# Fitting a two-helix binder to an anti-sigma factor antagonist

The binder covered a largely helical surface on its target, an anti-sigma factor antagonist from Bacteroidota. Leucine, isoleucine and phenylalanine side chains formed a hydrophobic patch there, flanked by serines and an arginine.

Target sequence: MALVIKIKEVNNVVLIALNGNLDTNTAPDAETEINNLLDKGTKKIIINLENTKYVSSAGLRIFLATAKKMTAASGAVKLCCANDVVQEILDISGFSSILDVKPTEKEALEDI

Starting minibinder, 63 residues: SPSKLEKEIEELRELIEELEEILEELENSPGRDKNPPPREAIKSFIKFAKAELKQVEKKLKEQ

In silico complex, binder last:
């Protein structure tokens, strides 16, 4: 299954939507787009998982790498809008304790 | 396909090694990172990745 990546900006926050599966085959595309944002000096990123159907460990690795890079740059990254399947993956993998996961995009924007 | 599964296995092994290094650094060099991930979260991530690795290895052997 392919991954469609959509990017928009709201008040100096970059919103990146990952639509589809985030797995070994698609994680490199997401990593490339996120690294491009970091290279441009982006300080605030919200990753919107509303249309993310599944996240493998390869996908979680991308989120971890992003969190570390954003911390090093004194920026912030949040996840939002995980469906029940993805939320369970985040909980079981312990990733809900690594990154801030908000139920909605609005809540992520308010707190970033 | 076998090459897809082999690539996934390699990437999972690399991830597990990276996570084990992070865990070791958290245990041996506290305070080095400005905002480190929780130790228990890294342990959970290792468990999750190892379970995934075992499933992919099983699929490869069954081909």
């Amino acid at each position: 299954m392919a991954l469609v990546i959509k990017i928009k900006e709201v008040n100096n926050v970059v919103l990146i939507a990952l639509n589809g599966n985030l797995d070994t085959n698609t994680a490199p595309d997401a990593e490339t787009e996120i690294n491009n944002l970091l290279d441009k000096g982006t300080k605030k990123i919200i990753i919107n998982l509303e249309n993310t159907k599944y996240v493998s460990s390869a996908g979680l690795r991308i989120f971890l790498a992003t969190a570390k890079k954003m911390t090093a740059a004194s920026g912030a990254v949040k996840l939002c809008c995980a469906n029940d399947v993805v939320q369970e993956i985040l909980d079981i993998s312990g990733f809900s304790s690594i990154l801030d996961v908000k139920p909605t995009e609005k809540e992520a924007l308010e707190d970033i | 396909s076998p090459s897809k599964l082999e690539k996934e296995i390699e990437e999972l092994r690399e991830l597990i090694e990276e996570l084990e290094e992070i865990l070791e650094e958290l245990e041996n060099s506290p305070g080095r990172d400005k905002n480190p991930p929780p130790r228990e979260a890294i342990k959970s991530f290792i468990k999750f990745a190892k379970a995934e690795l075992k499933q992919v290895e099983k699929k490869l052997k069954e081909q």

On the binder's first helix, Glu8 and Leu15 lay against the target, and Glu18 paired with target Arg61. The second helix set Pro38, Ala41, Phe45 and Phe48 along the patch, while Glu52 hydrogen-bonded to target Ser57.

All structures and binding outcomes here were computed, not measured in the lab. Each round changed the reference, meaning the best binder so far.

## Around the target's Arg61 and the hydrophobic patch

Round 1 changed glutamate 11, which only grazed target Thr24 and Arg61, to phenylalanine. Predicted binding was improved, and this became the reference. The ring settled against target Ala58 and Arg61, probably covering their nonpolar atoms better. Binder Ser44 also gained contact with target Ser93, and Phe45 with Arg61, while Glu8 loosened from Thr24.

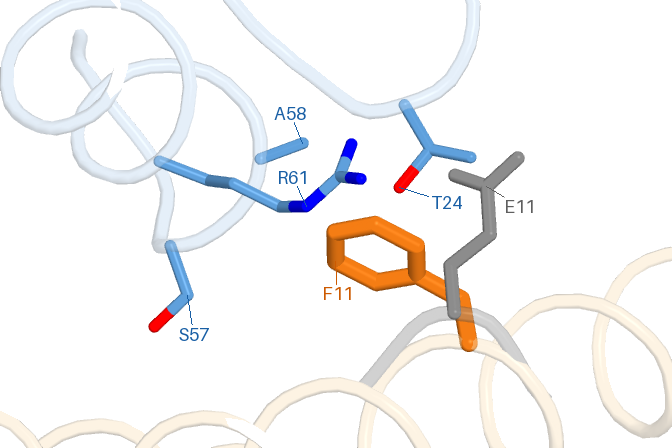
Glutamate 11 to phenylalanine beside target Thr24, Ala58 and Arg61, with the old side chain gray, the new one orange and target residues blue. Each close-up shows one of several predicted models, with close polar atoms joined by dashes; the text follows the consensus of the predictions, so the two can differ.

Round 2 changed glutamate 18, salt-bridged to target Arg61, to leucine, and proline 38, resting on target Ser97, to glycine. Predicted affinity decreased sharply, and no reliable bound position emerged. Losing the charge pair or loosening the backbone could have been responsible.

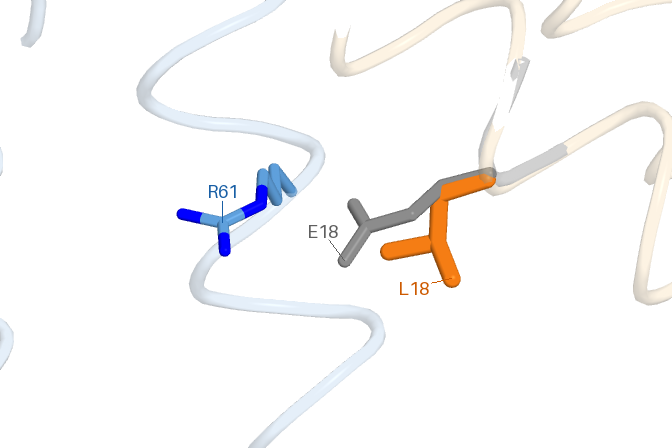
Glutamate 18 to leucine near target Arg61, overlaid on the reference pose.

Round 3 combined glutamate 8 to histidine, lysine 34 to aspartate, alanine 41 to serine and phenylalanine 48 to lysine. On the target, Glu8 had brushed Thr24, Lys34 had hydrogen-bonded to Ser74, Ala41 had met Gly94 and Ile98, and Phe48 had covered Leu60, Ile89 and Ser93. The set was predicted to impair binding severely, leaving the placement uncertain. Burying lysine's charge at position 48 was one plausible cause.

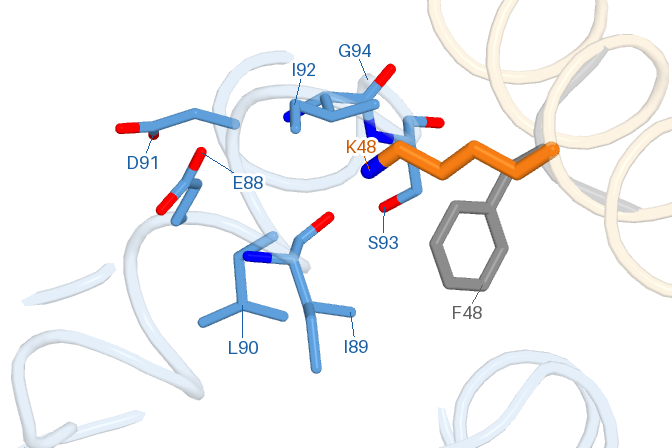
Phenylalanine 48 to lysine near target Ile89 and Ser93, overlaid on the reference pose.

In round 4, glutamate 8, at the fringe of target Thr24, went to glutamine. Predicted binding was essentially unchanged, so the reference stayed. Gln8 sat more snugly on Thr24, but binder Glu52 lost its packing against target Ser57, perhaps offsetting that.

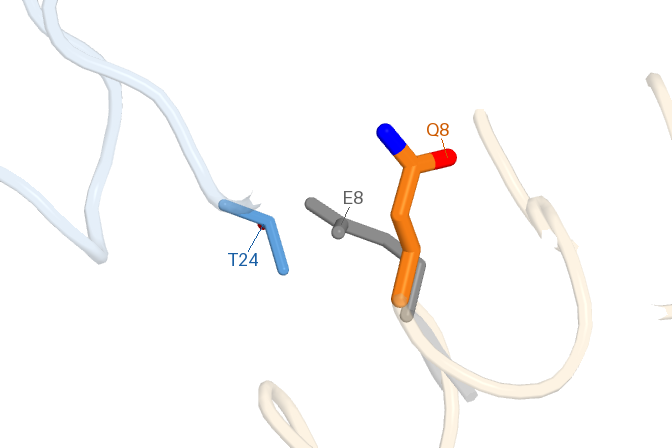
Glutamate 8 to glutamine beside target Thr24.

## Along the second helix and around the target's Ser57

Round 5 changed lysine 54, which had no lasting target contact, to arginine. Predicted affinity held steady, and the change was not kept. Arginine preserved the charge and likewise found no partner.

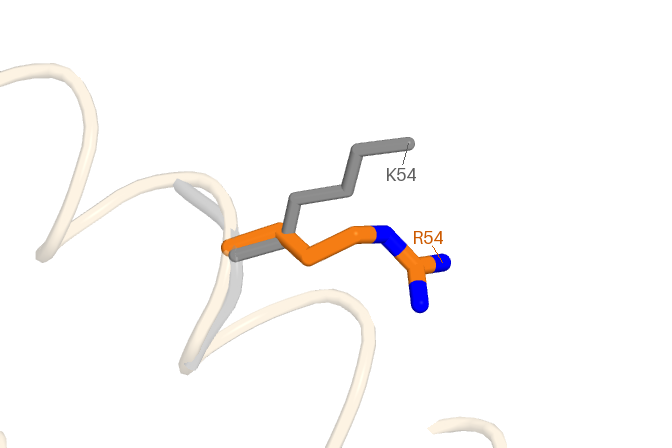
Lysine 54 to arginine, with no target residue nearby.

Round 6 changed isoleucine 22 to leucine and phenylalanine 45 to arginine. Ile22 had skimmed target Leu64 and Lys68. Phe45 had nestled among target Ser57, Leu60, Arg61, Leu64 and Phe95, with a backbone hydrogen bond to Ser93. The pair was expected to hurt binding badly and gave no dependable complex. Arginine probably suited neither the hydrophobic surroundings nor the like-charged Arg61.

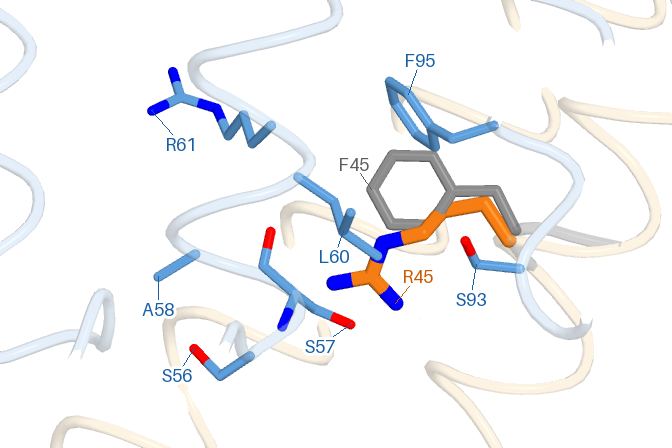
Phenylalanine 45 to arginine near target Leu60, Arg61 and Phe95, overlaid on the reference pose.

Round 7 took glutamate 52, hydrogen-bonded to the backbone and side chain of target Ser57, to glutamine. Predicted binding was greatly reduced. Gln52 kept those bonds and added one to target Tyr54, although binder Ser44 left target Ser93. The contacts hardly explained so large a loss, but a charged carboxylate may have accepted stronger hydrogen bonds than an amide.

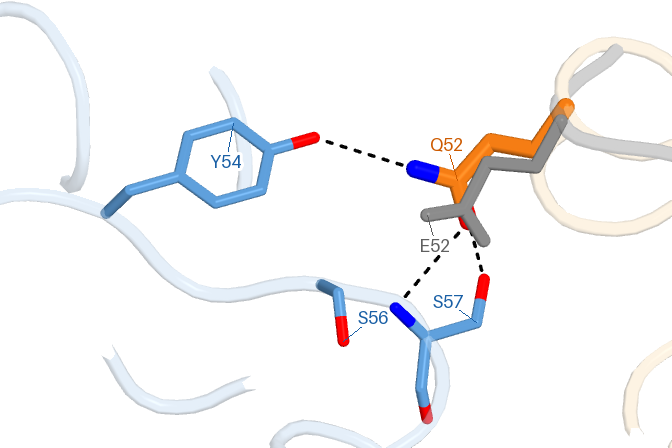
Glutamate 52 to glutamine beside target Tyr54, Ser56 and Ser57.

Round 8 changed phenylalanine 11, lying on target Ala58 and Arg61, to tyrosine. Predicted binding stayed about level, and phenylalanine was retained. Tyr11 touched target Thr24 and Ala58 and hydrogen-bonded to Arg61, suggesting that either aromatic ring could serve.

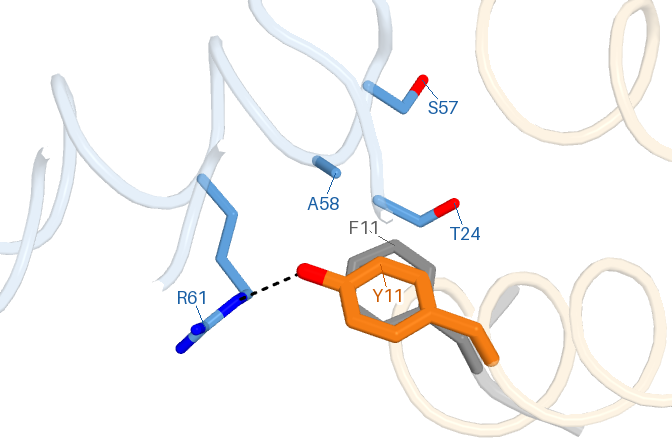
Phenylalanine 11 to tyrosine beside target Thr24, Ala58 and Arg61.

Round 9 brought together glutamate 8 to asparagine, lysine 34 to arginine, isoleucine 42 to valine and phenylalanine 45 to methionine. The originals had, respectively, grazed target Thr24, bonded to Ser74, brushed Ile98 and filled the patch's center. Predicted affinity decreased steeply. Asn8 leaned on Thr24, but Arg34 and Val42 had no stable partners, and Glu52 lost its packing on Ser57. Met45 kept the hydrophobic neighbors while losing Ser57, Arg61 and the Ser93 bond, so a flexible chain may have replaced the ring poorly.

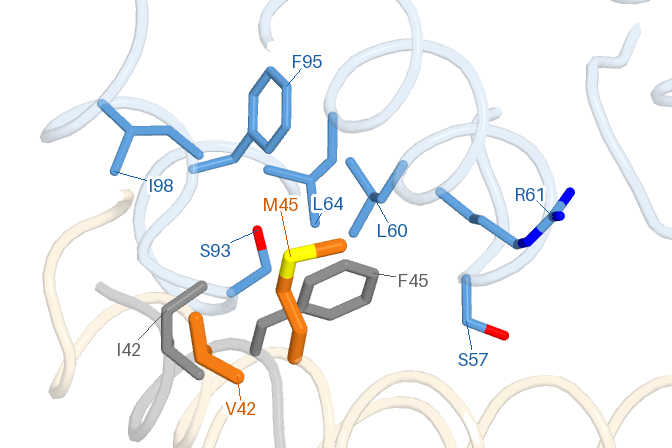
Phenylalanine 45 to methionine and isoleucine 42 to valine near target Leu60, Leu64, Phe95 and Ile98.

Round 10 changed alanine 41, tucked against target Gly94 and Ile98, to tyrosine, and glutamate 52, the partner of target Ser57, to histidine. This was predicted to impair binding heavily, with no clear docking position. Crowding at 41 and the missing carboxylate were both reasonable suspects.

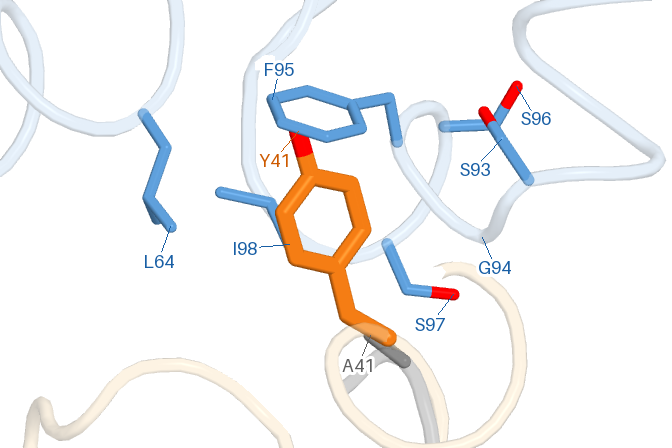
Alanine 41 to tyrosine near target Gly94 and Ile98, overlaid on the reference pose.

## Across both binder helices

In round 11, glutamate 20, which lacked a steady target partner, went to glutamine. Predicted binding barely moved, and the reference stood. Gln20 also stayed clear of the target, which probably explained the indifference.

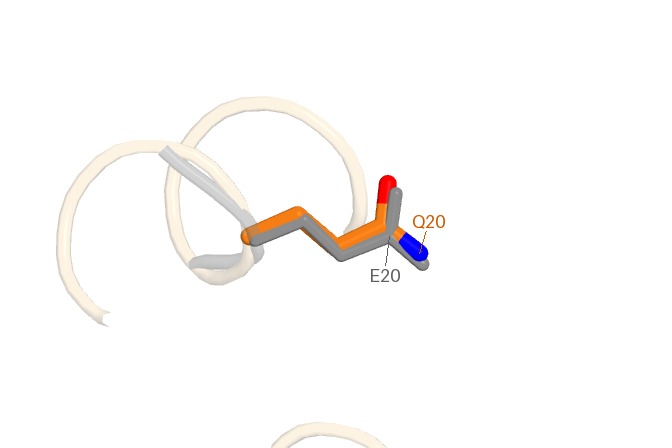
Glutamate 20 to glutamine, with no target residue nearby.

Round 12 changed leucine 15 to glutamine, proline 37 to glutamate, phenylalanine 48 to isoleucine and glutamate 52 to aspartate. On the target, Leu15 had touched Ser57 and Arg61, Pro37 had met Ile98, Phe48 had covered Leu60, Ile89 and Ser93, and Glu52 had held Ser57. Predicted binding was much reduced, and the binder could not be placed reliably. The shorter side chains at 48 and 52 may have fallen short of their partners, though no change was isolated.

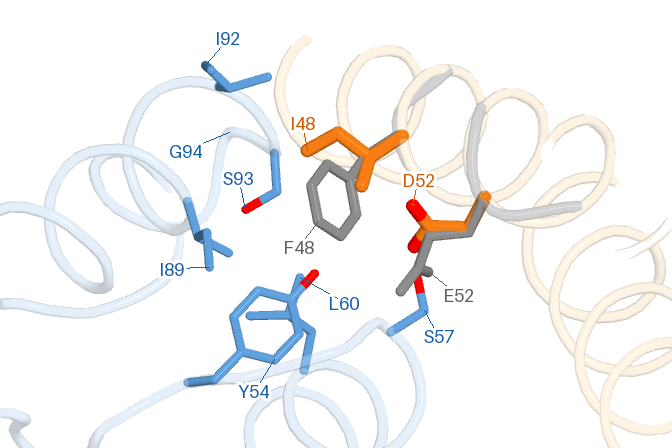
Phenylalanine 48 to isoleucine and glutamate 52 to aspartate near target Ser57, Leu60 and Ile89, overlaid on the reference pose.

Round 13 changed only glutamate 52, bonded to target Ser57, to phenylalanine. Predicted affinity plunged, and no convincing complex formed. The ring could not make those hydrogen bonds, which, alongside the glutamine result, suggested a specific need for glutamate.

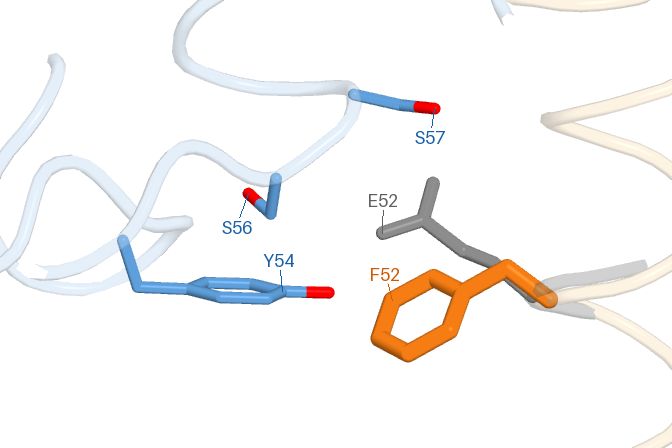
Glutamate 52 to phenylalanine near target Tyr54 and Ser57, overlaid on the reference pose.

Round 14 combined alanine 41 to serine, isoleucine 42 to aspartate, serine 44 to histidine and phenylalanine 45 to aspartate. This stretch had lain over the patch, including target Ser93, Gly94, Phe95 and Ile98. The changes were expected to hurt binding greatly, and the binder's position was unresolved. Placing acids against nonpolar surface was probably costly, since they would have to shed water.

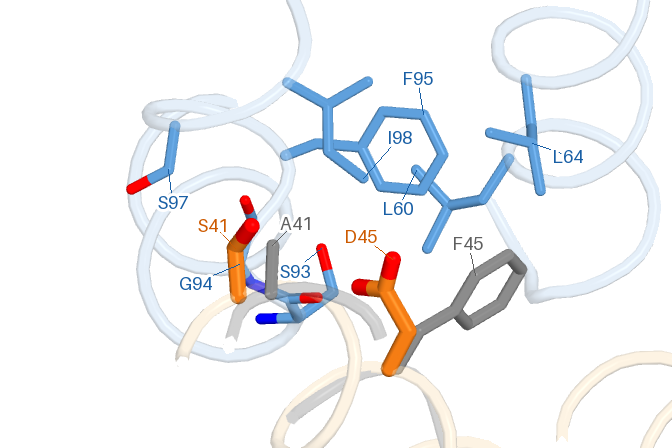
Phenylalanine 45 to aspartate and alanine 41 to serine near target Leu60, Phe95 and Ile98, overlaid on the reference pose.

Round 15 changed glutamate 18 to leucine, leucine 19 to lysine, phenylalanine 45 to methionine and glutamate 52 to lysine. Leu19 had just reached target Leu64, while the others had engaged Arg61, the patch and Ser57, respectively. Predicted binding was drastically reduced, without a trustworthy pose. Disturbing the salt bridge, central ring and hydrogen bonds together was probably too much.

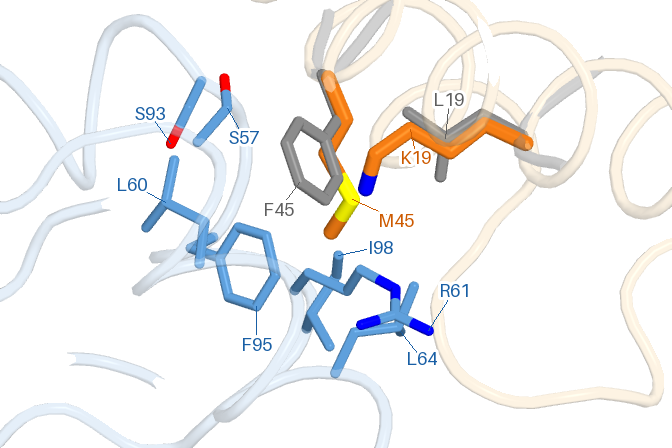
Phenylalanine 45 to methionine and leucine 19 to lysine near target Arg61, Leu64 and Phe95, overlaid on the reference pose.

Round 16 took leucine 15, seated on target Ser57 and Arg61, to methionine. The change was predicted to impair binding. Met15 kept both partners, but binder Ser44 slipped off target Ser93. Branched leucine may have braced the interface better.

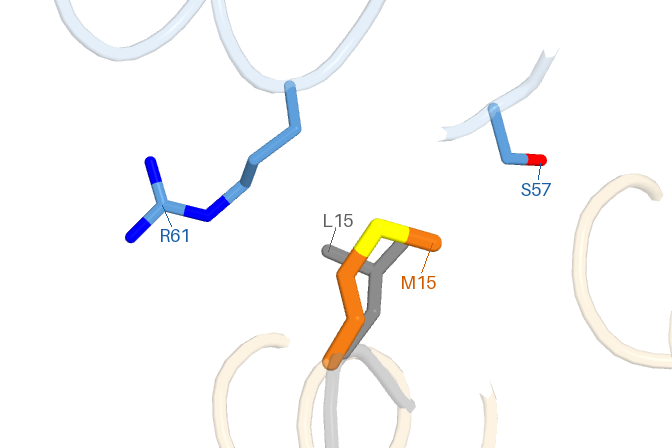
Leucine 15 to methionine beside target Ser57 and Arg61.

## From the target's Ile98 to Leu64 and Lys68

Round 17 changed proline 37, against target Ile98, to valine, and proline 38, against target Ser97, to leucine. Predicted affinity increased, and this replaced the round 1 design as the reference. The positions traded partners, with Val37 on Ser97 and Leu38 on Ile98. A better hydrophobic match or a more regular helix without prolines may have contributed.

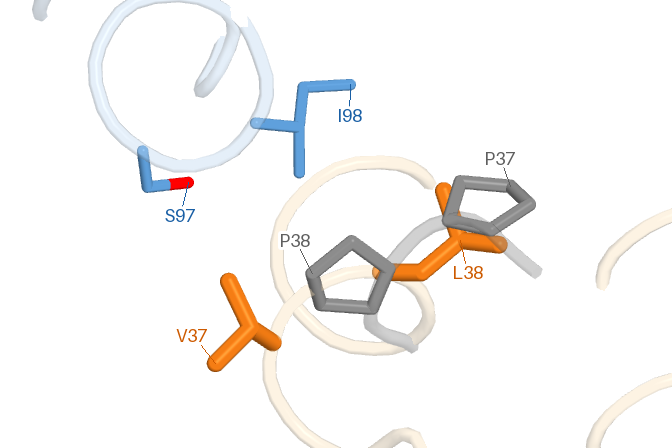
Proline 37 to valine and proline 38 to leucine near target Ser97 and Ile98, with the old binder overlaid on the new pose.

Round 18 combined isoleucine 22 to tyrosine, proline 36 to arginine, alanine 49 to threonine and glutamate 62 to alanine. Ala49 had lightly touched target Ser57, and the others had no steady contact in this reference. The set was expected to help binding, and all four were carried forward. Tyr22 reached target Lys68, Thr49 pressed against and hydrogen-bonded to Ser57, and binder Ile42 met target Leu64. Arg36 and Ala62 remained unengaged, so Tyr22 and Thr49 seemed likelier contributors, though neither was tested alone.

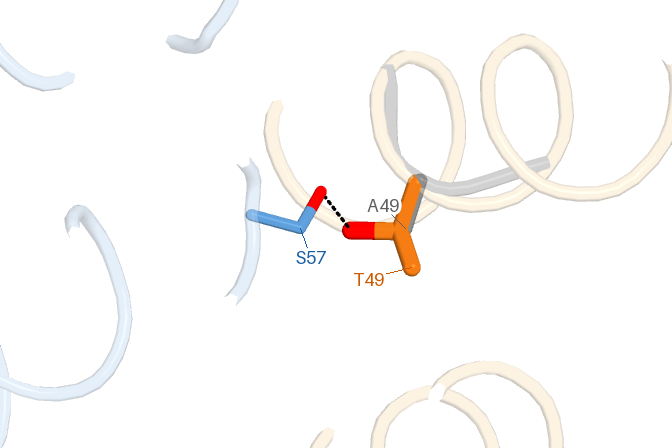
Alanine 49 to threonine beside target Ser57.

Round 19 changed tyrosine 22, lying on target Lys68, to phenylalanine, and phenylalanine 45, central to the patch, to tryptophan. Predicted binding was reduced, and the reference stood. Phe22 lost Lys68, while Trp45 kept most of the old ring's contacts and hydrogen-bonded to target Ser57. Binder Leu15 and Glu18 let go of target Arg61, and Ile42 of Leu64, perhaps because the larger ring displaced its neighbors.

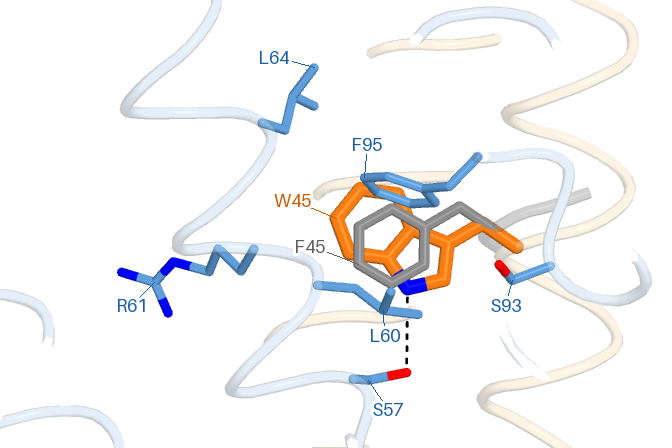
Phenylalanine 45 to tryptophan among target Ser57, Leu60, Arg61, Leu64 and Phe95.

## The whole interface

The best design came from round 18, with predicted binding greatly improved over the start. It carried Phe11, Tyr22, Arg36, Val37, Leu38, Thr49 and Ala62.

Final sequence: SPSKLEKEIEFLRELIEELEEYLEELENSPGRDKNRVLREAIKSFIKFTKAELKQVEKKLKAQ

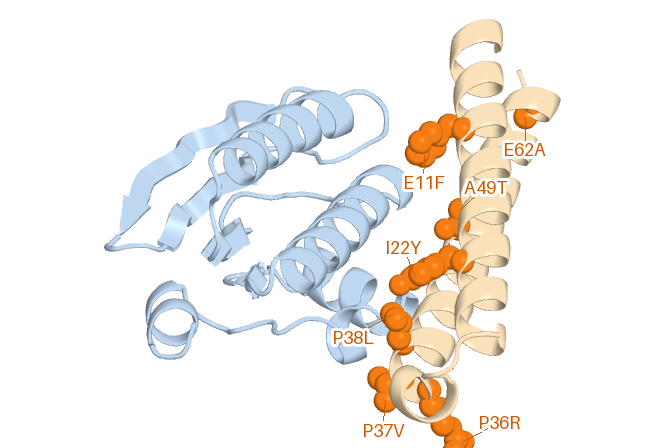
The final complex, with the target pale blue, the binder pale orange and side chains that differ from the start as orange spheres.

The predictions favored a hydrophobic center with well-placed polar partners. On the binder, that meant phenylalanines at 45 and 48 over the patch, a small residue at 41, and glutamate at 52 for target Ser57. Around target Arg61, they favored an aromatic ring at 11, leucine at 15 and glutamate at 18. Valine 37 with leucine 38, and the set containing tyrosine 22 and threonine 49, were preferred as groups. Among these positions, only 11, 15 and 52 were tested singly.

The predictions argued against replacing Glu52, even with glutamine, and disfavored every combination that put charge on the patch, resized the residue at 45, enlarged Ala41 or removed Glu18.